Side-chain swaps in an antibody Fv against a Strongyloidea SKP1 component dimerisation domain-containing protein

Target protein, possibly a single domain: MISDVEKKSPELGKRMRKVLEANCARLEGLSPAATEYSKKVIHFVTHVMCSLTLGKDLCFKEADELHEEFKKLSPEDQAALKKNNPDVEF

Starting Fv: VH: EVQLLESGGGLVQPGGSLRLSCAASGITFNDYDLLYWVRQAPGKGLEWIGSIVNFDEDFTYYADSAKGRFTISRDNSKNTLYLQMNSLRAEDTAVYYCARLNLIFAGDSDLWGQGTLVTVSS VL: DIQMTQSPSSLSASVGDRVTITCQASESSKYLSVAWYQQKPGKAPKLLIYRTSKLQSGVPSRFSGSGSGTDFTLTISSLQPEDFATYYCQQEFTNPSLGTTFGGGTKVEIK

Predicted complex (target, then binder):
Amino acid sequence: MISDVEKKSPELGKRMRKVLEANCARLEGLSPAATEYSKKVIHFVTHVMCSLTLGKDLCFKEADELHEEFKKLSPEDQAALKKNNPDVEF
Amino acid sequence: EVQLLESGGGLVQPGGSLRLSCAASGITFNDYDLLYWVRQAPGKGLEWIGSIVNFDEDFTYYADSAKGRFTISRDNSKNTLYLQMNSLRAEDTAVYYCARLNLIFAGDSDLWGQGTLVTVSS
Amino acid sequence: DIQMTQSPSSLSASVGDRVTITCQASESSKYLSVAWYQQKPGKAPKLLIYRTSKLQSGVPSRFSGSGSGTDFTLTISSLQPEDFATYYCQQEFTNPSLGTTFGGGTKVEIK
């Protein structure tokens, strides 16, 4: 999807890759379970950003599913994710 | 405490201009927030005016009633959303609300201000 | 654009009654979902239901939402005196470039 955005606007594609890199940096210090969860969030975030740029419909059902998966993580993993992502509303 | 607070409403003559502000406190606007304006004429229902997503450039979307006359902008460094209204008409008289939806975890992320009254009258 | 036709425009009911308000979308889409808001005079709208059927935090369980396709319903299972208000459905943002639309509202009056 980022490559499709780059075809439409190279500058928007470059900004999307920068946002992806910033989100990937937030994986440091997480447990395997928290890392797996974070990768799902990063994939969803990338999909949302690309869909907005390409004028495609958004499906918020996955956001609701990710929220329910967050609740199943251990309290320590939840705290670590919130610490690494202070501006995200889990 | 998380809240949105609109300001800048008031009385203006037809053909005039007005700029509304919506300041956030308790949260910081980020790239995943969809910010939008909704208005309500006296005794009438809710009408979406337009939205902004800050993704590299301002991606703005407008209702037909607002296109060409209203401009939405945001400044994340000031934690503020703006609505510039030009060529105002009597039918623009309404309470104007700002609202926020976080695109990542949209469930409980809905947030509304208390509104600011704009009156367009001779 | 999706138009939301809300009915009835007003109703009167007694405390304890089951109240049903409907919204119909002008077209269906795969991701169409509806929010429901309560608004009292002089106040901002308050979210009750999102994603068609999910109850917002702090909202009493007597409120419920359902629907699919083009037909959506808000139900108040046992009307309370504090439920006097106007209710709005909203076609939620499934495509930000198309925006969101609200139904015309339903004024609920308590006898």

The site combined a hydrophobic helical surface, including Val45, Met49 and Leu52, with loops around Phe60 and Phe90. Its Arg15, Asp64 and Glu89 formed salt bridges with the starting Fv. Target residues carry no prefix, while H: and L: mark the antibody's heavy and light chains, each numbered sequentially. All structures and outcomes were predicted by computer, and no binding was measured.

Round 1 tried H:Leu103Asp + L:Arg51Leu. Both original residues lay against Phe60, and the arginine also paired with Asp64. The calculation disfavored the variant relative to the starting design and gave no reliable pose. A carboxylate beside a hydrophobic ring and a missing salt bridge were both plausible costs.

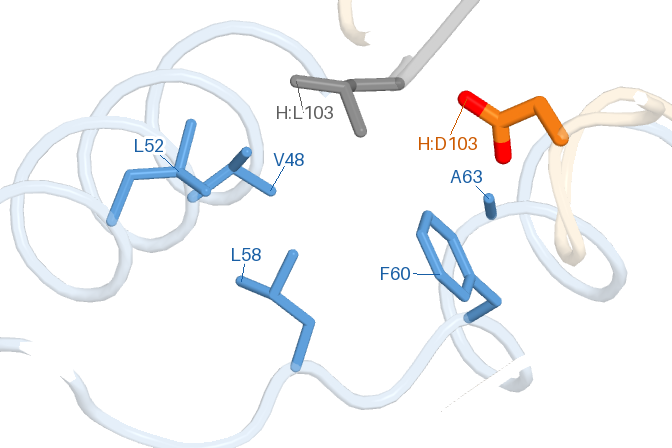
H:Leu103Asp is overlaid on the earlier pose, with the old side chain gray, the new one orange, and target residues including Leu58 and Phe60 blue. Dashes in these pictures mark polar contacts in a single prediction; the text goes by what most predictions agree on, which may be fewer bonds.

Round 2 combined H:Tyr32Phe + H:Leu103Trp + H:Ser109Gly + L:Tyr31His. H:Tyr32 had touched Val45, H:Leu103 Phe60, and L:Tyr31 the stretch from Asp57 to Cys59, while H:Ser109 had no steady partner. The set was disfavored, and its placement was uncertain. Tryptophan may have crowded Phe60, but no swap could be singled out.

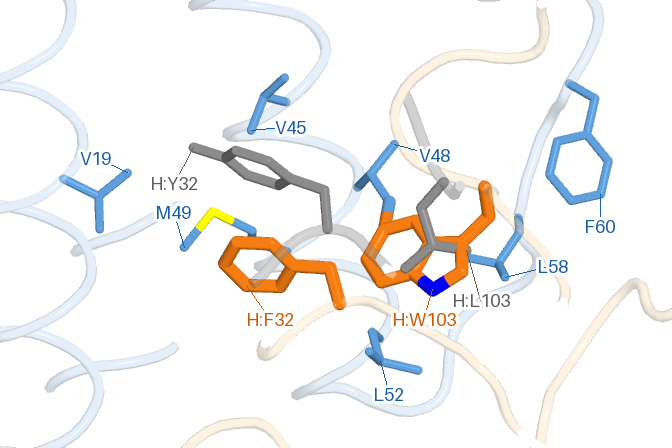
H:Leu103Trp and H:Tyr32Phe are shown with Val45, Met49 and Phe60.

In round 3, H:Tyr32Asp + H:Phe55Arg + H:Ser109Gly + L:Asn95Leu replaced the rings on Val45 and Met49, the same serine, and an asparagine hydrogen-bonded to the Gly55 backbone. The calculation disfavored the result. No dependable contacts emerged, although charged groups would be expected to suit those nonpolar partners poorly.

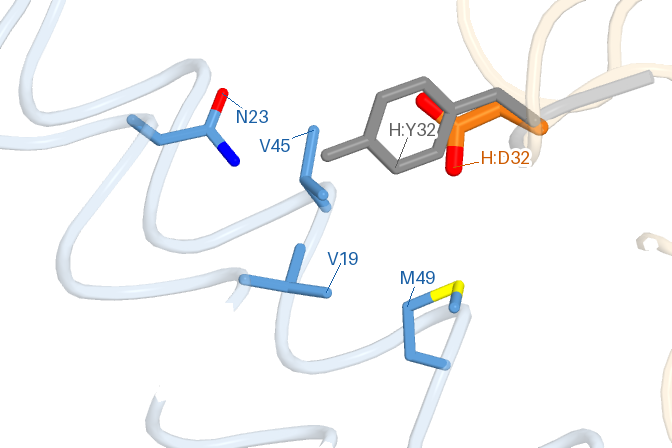
H:Tyr32Asp is overlaid on the earlier pose near Val19, Val45 and Met49.

Round 4 tested H:Tyr32Asp + H:Asp56Glu, changing the tyrosine on Val45 and an aspartate paired with Arg15. This pair was disfavored, leaving the binding geometry unresolved. Because glutamate preserved the charge, the exchange of a ring for aspartate seemed the likelier cause.

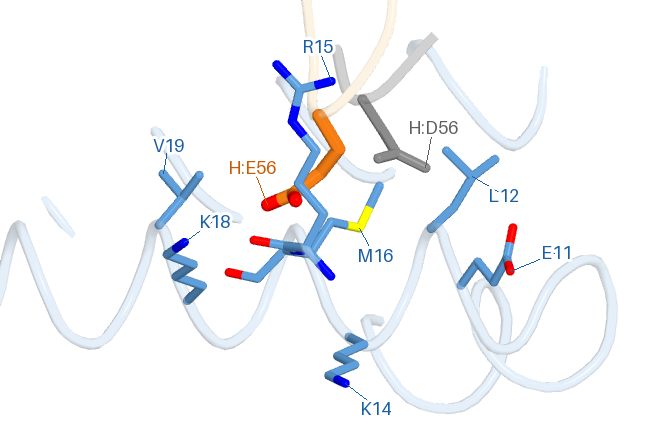
H:Asp56Glu is overlaid on the earlier pose near Leu12 and Arg15.

Round 5 introduced H:Asn30Gln + H:Ile104Arg + H:Ser109Asn + L:Lys54His. The isoleucine had rested on Val45 and the lysine on Asp64; the other two lacked steady contacts. The calculation favored the starting design and could not place the variant with confidence. Bringing arginine's charge onto a hydrophobic helix face may have contributed.

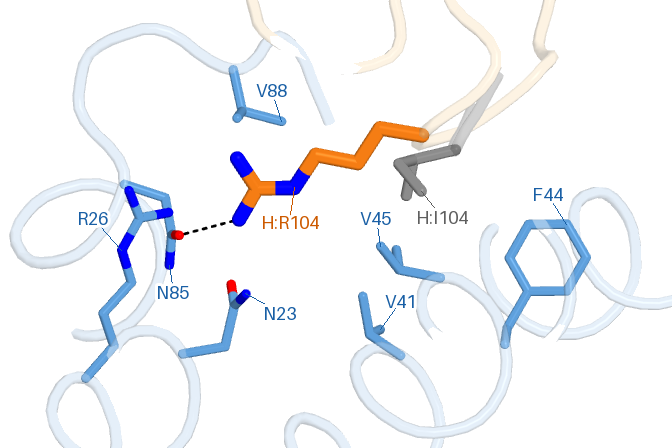
H:Ile104Arg is shown with Val41, Phe44 and Val45.

Round 6 made H:Glu57Gln + H:Asn102Ser + H:Leu103Thr + L:Phe93Ile. The leucine had packed against Phe60, whereas the others only grazed Arg15, Glu89 and Phe60, respectively. The combination was disfavored and yielded no trustworthy complex. Smaller side chains possibly left Phe60 less well covered.

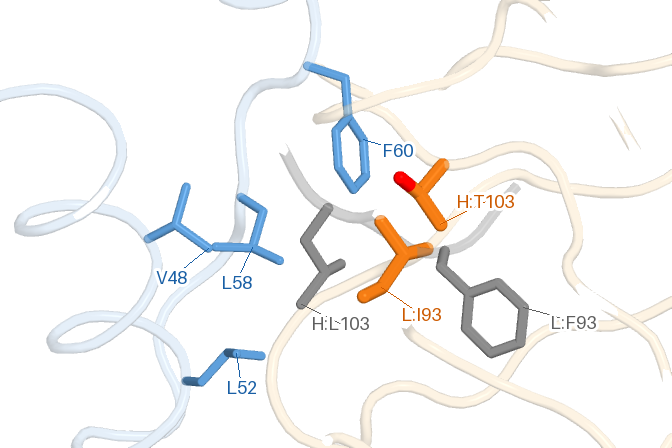
H:Leu103Thr and L:Phe93Ile are overlaid on the earlier pose near Leu58 and Phe60.

In round 7, L:Tyr31Val + L:Arg51Met altered the tyrosine lying along Asp57 to Cys59 and the arginine on Phe60 and Asp64. The calculation disfavored the pair, and the pose remained in doubt. Valine probably lacked the tyrosine's reach, and methionine, though long, could not form a salt bridge.

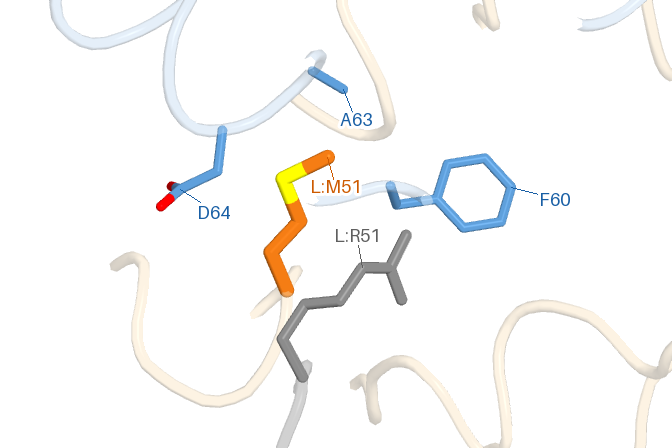
L:Arg51Met is shown with Phe60, Ala63 and Asp64.

Round 8 tried H:Ile104Leu + L:Arg51Ala, changing the contact with Val45 and the same arginine. The variant was disfavored, with no reliable interface to inspect. Since leucine retained isoleucine's size and hydrophobicity, suspicion fell mainly on losing the arginine's packing and charge.

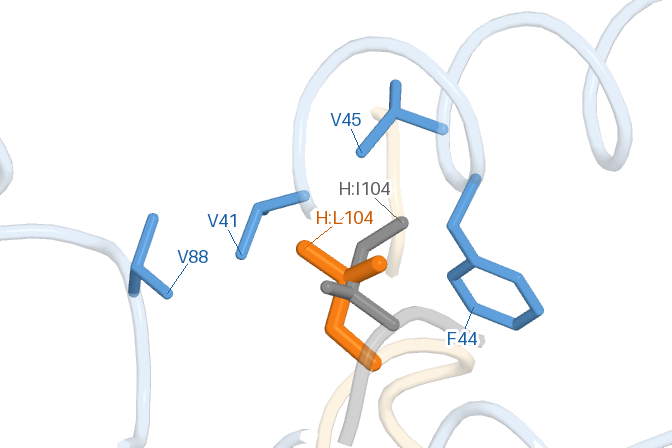
H:Ile104Leu is overlaid on the earlier pose near Val41, Phe44 and Val45.

Round 9 combined H:Tyr32Asn + H:Phe59Arg + H:Phe105Val + L:Lys54Leu. H:Tyr32 had touched Val45, H:Phe59 Leu12, and L:Lys54 Asp64, while H:Phe105 sat among Val41, Val88 and Phe90. The calculation disfavored the set without settling on a pose. Removing several rings at once may have cost too much hydrophobic contact.

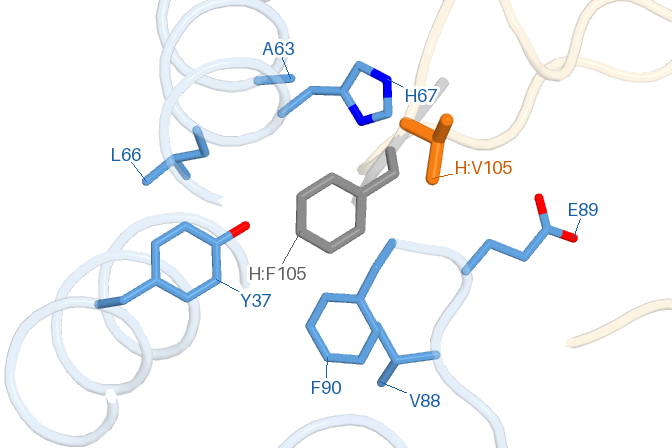
H:Phe105Val is shown with Val88, Glu89 and Phe90.

Round 10 tested H:Leu103Phe + H:Phe105Lys + L:Phe93Leu + L:Asn95Ile. H:Leu103 and, marginally, L:Phe93 had contacted Phe60; H:Phe105 had covered the Val88 patch, and L:Asn95 had bonded to Gly55. The starting design was favored over this variant, whose orientation was unclear. Possible costs included a charge near the nonpolar patch and isoleucine's lack of a hydrogen-bonding side chain.

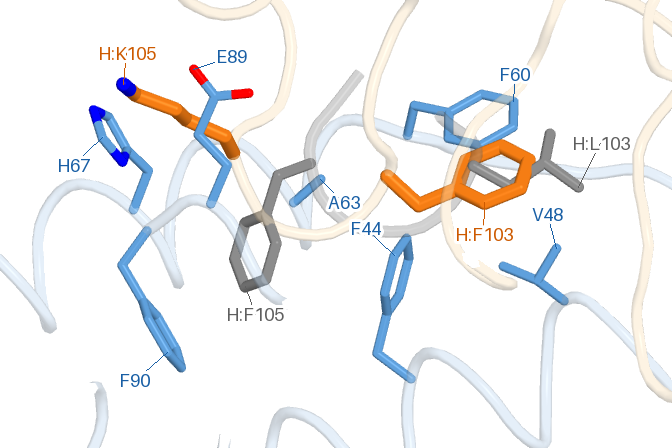
H:Leu103Phe and H:Phe105Lys are shown with Phe44, Phe60 and Phe90.

Round 11 made H:Phe55Arg + H:Arg100Ile + H:Leu101Phe + L:Arg51Gly. The phenylalanine had rested on Met49, the leucine had brushed Phe60, and the arginines had paired with Glu89 and Asp64, respectively. The calculation disfavored the variant and offered no credible pose. Removing both salt bridges was a plausible, though unisolated, cause.

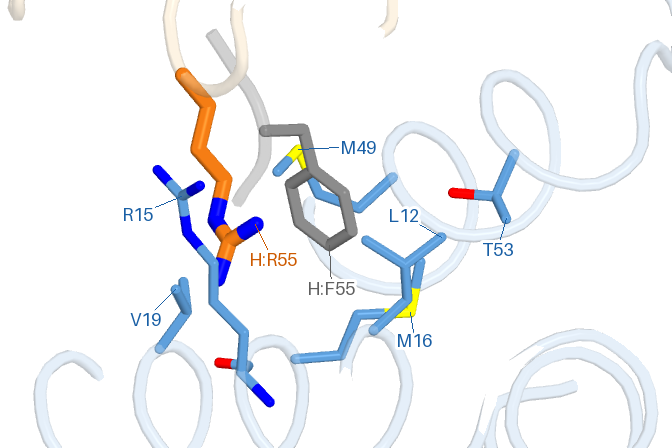
H:Phe55Arg is overlaid on the earlier pose near Arg15, Met16 and Met49.

Round 12 changed the third heavy-chain binding loop with H:Ile104Trp + H:Phe105Ser + H:Ala106Leu + H:Gly107Ser. The isoleucine had touched Val45, and the phenylalanine Val41, Val88 and Phe90. The alanine had only skimmed Phe60 and Ala63, and the glycine Asp64. The calculation strongly favored this variant, which became the best design so far.

The pose shifted. H:Trp104 packed against Val19, Val45, Val48 and Asp87, and H:Leu106 settled among Phe44, Ala63, Leu66, His67, Val88 and Phe90. Both formed backbone hydrogen bonds with the Glu89 backbone. H:Ser105 and H:Asn102 lay against Glu89, and H:Ser107 against His67. Meanwhile, H:Tyr32 left Val45, and H:Asp56 lost its packing and salt bridge with Arg15. Broader hydrophobic burial and backbone pairing probably outweighed these losses, with leucine taking over part of the old phenylalanine's role, but the swaps were tested only together.

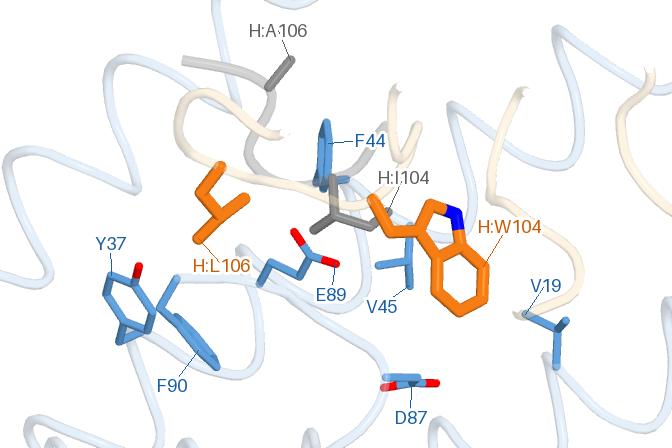
H:Ile104Trp and H:Ala106Leu are shown with Val19, Phe44, Val45, Glu89 and Phe90.

Round 13 added H:Ser107His + L:Thr94Asn to that design. The serine had touched His67, and the threonine had shared a backbone hydrogen bond with Leu58. The pair was favored and carried forward. H:His107 kept the His67 contact and also reached Phe90, while L:Asn94 preserved the backbone bond. The added ring packing offered a likely explanation, although a contribution from the asparagine could not be excluded.

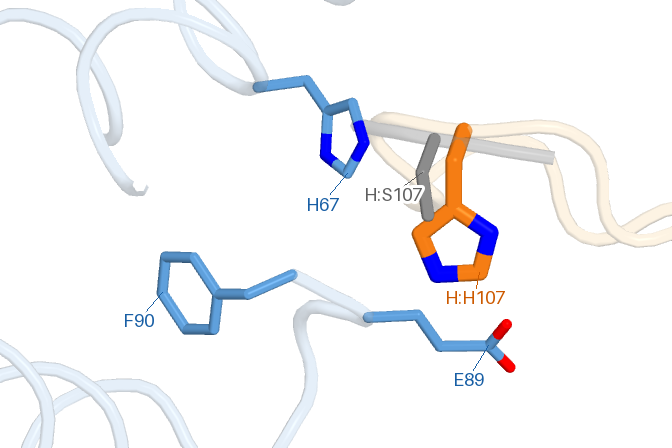
H:Ser107His is shown with His67, Glu89 and Phe90.

Round 14 tried H:Leu106Phe + L:Asn95Asp. The leucine occupied the pocket around Phe44 and Leu66, and the asparagine by then hydrogen-bonded to both Asp57 and the Gly55 backbone. Against the best design so far, the pair was disfavored. H:Phe106 retained the leucine's contacts and added Val41, and H:Ser105 gained a hydrogen bond to Glu89. However, L:Asp95 lost the asparagine's bonds and put a negative charge beside Asp57. That probably outweighed any packing gain, though the larger ring may also have fitted less comfortably.

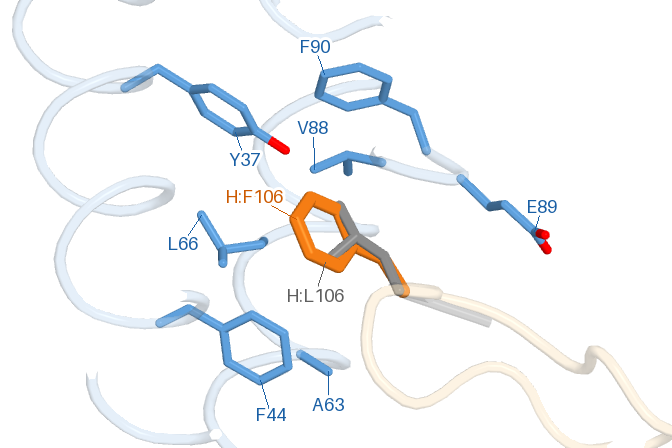
H:Leu106Phe is shown with Phe44, Leu66, Val88 and Phe90.

In round 15, H:Tyr32Leu + L:Asn95Ser replaced the tyrosine, which now rested on Val19, and the asparagine bonded to Gly55 and Asp57. The calculation disfavored the change. H:Leu32 found no steady partner, and L:Ser95 only grazed Asp57 and Leu58. H:Phe59 also lost contact with Leu52, and H:Trp104 lost its backbone bond to Glu89. Both replacements may have been too short to maintain their parts of the interface.

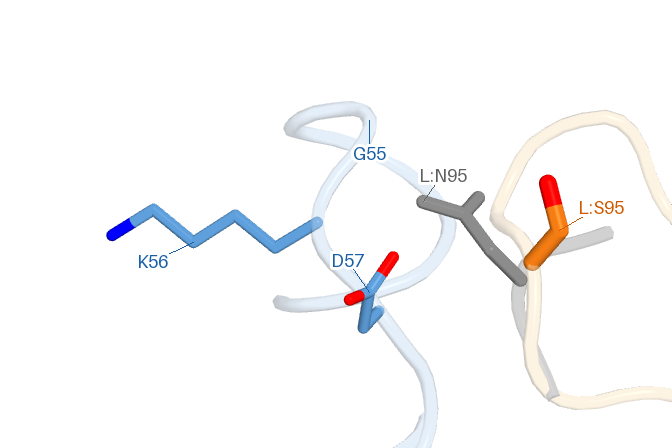
L:Asn95Ser is shown with Gly55, Lys56 and Asp57.

Round 16 tested H:Tyr32Phe + H:Asp58Lys, changing the tyrosine on Val19 and an aspartate without a steady target contact. The calculation favored the pair, and both swaps were kept. H:Phe32 packed against Met49 and Leu52, H:Lys58 hydrogen-bonded to Ser9, and H:Phe55 gained contact with Met16. Losing the hydroxyl may have let the ring enter a more hydrophobic spot, while lysine supplied reach. Neither swap was isolated, and H:Tyr32Phe had also belonged to the disfavored set in round 2, so its value may have depended on context.

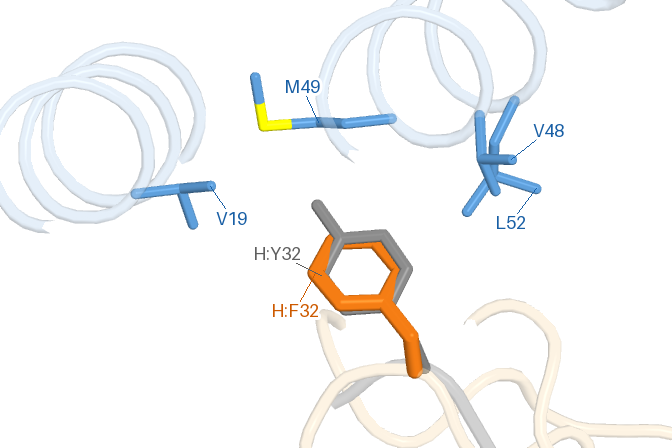
H:Tyr32Phe is shown with Val19, Val48, Met49 and Leu52.

The round 16 design was the best overall, strongly favored over the start and with a confidently predicted interface. It carried H:Tyr32Phe + H:Asp58Lys + H:Ile104Trp + H:Phe105Ser + H:Ala106Leu + H:Gly107His + L:Thr94Asn.

Final Fv: VH: EVQLLESGGGLVQPGGSLRLSCAASGITFNDFDLLYWVRQAPGKGLEWIGSIVNFDEKFTYYADSAKGRFTISRDNSKNTLYLQMNSLRAEDTAVYYCARLNLWSLHDSDLWGQGTLVTVSS VL: DIQMTQSPSSLSASVGDRVTITCQASESSKYLSVAWYQQKPGKAPKLLIYRTSKLQSGVPSRFSGSGSGTDFTLTISSLQPEDFATYYCQQEFNNPSLGTTFGGGTKVEIK

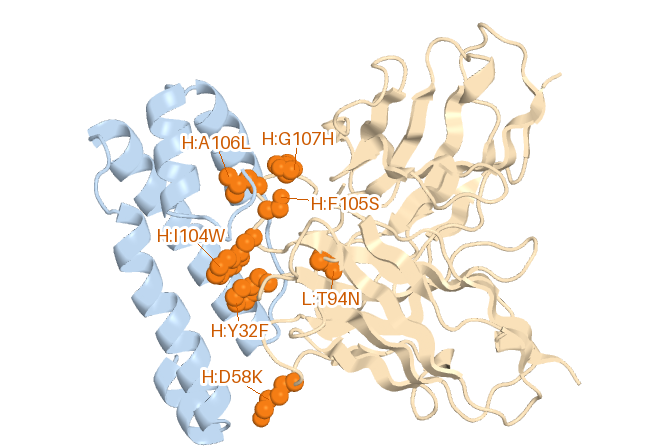
The final complex is shown with the target pale blue, the binder pale orange, and side chains differing from the start as orange spheres.

Overall, the predictions favored a hydrophobic core built from a large aromatic at H:104 against Val45 and Val48 and a leucine at H:106 in the Phe44 pocket. These came with a small polar residue at H:105, a histidine at H:107 beside His67 and Phe90, and backbone pairing with Glu89. Phenylalanines at H:32, H:55 and H:59 covered the helical surface around Leu12, Met49 and Leu52.

Around that core, the favored design matched charges, with H:Asp56 again paired to Arg15, H:Arg100 to Glu89 and L:Arg51 to Asp64. It also kept a neutral amide at L:95 for Gly55 and Asp57. Although every swap was tested alongside others, the predictions argued against replacing L:Arg51, L:Asn95 or H:Leu103, putting charges on the hydrophobic face at H:32, H:55 or H:104, or placing an acid beside Asp57.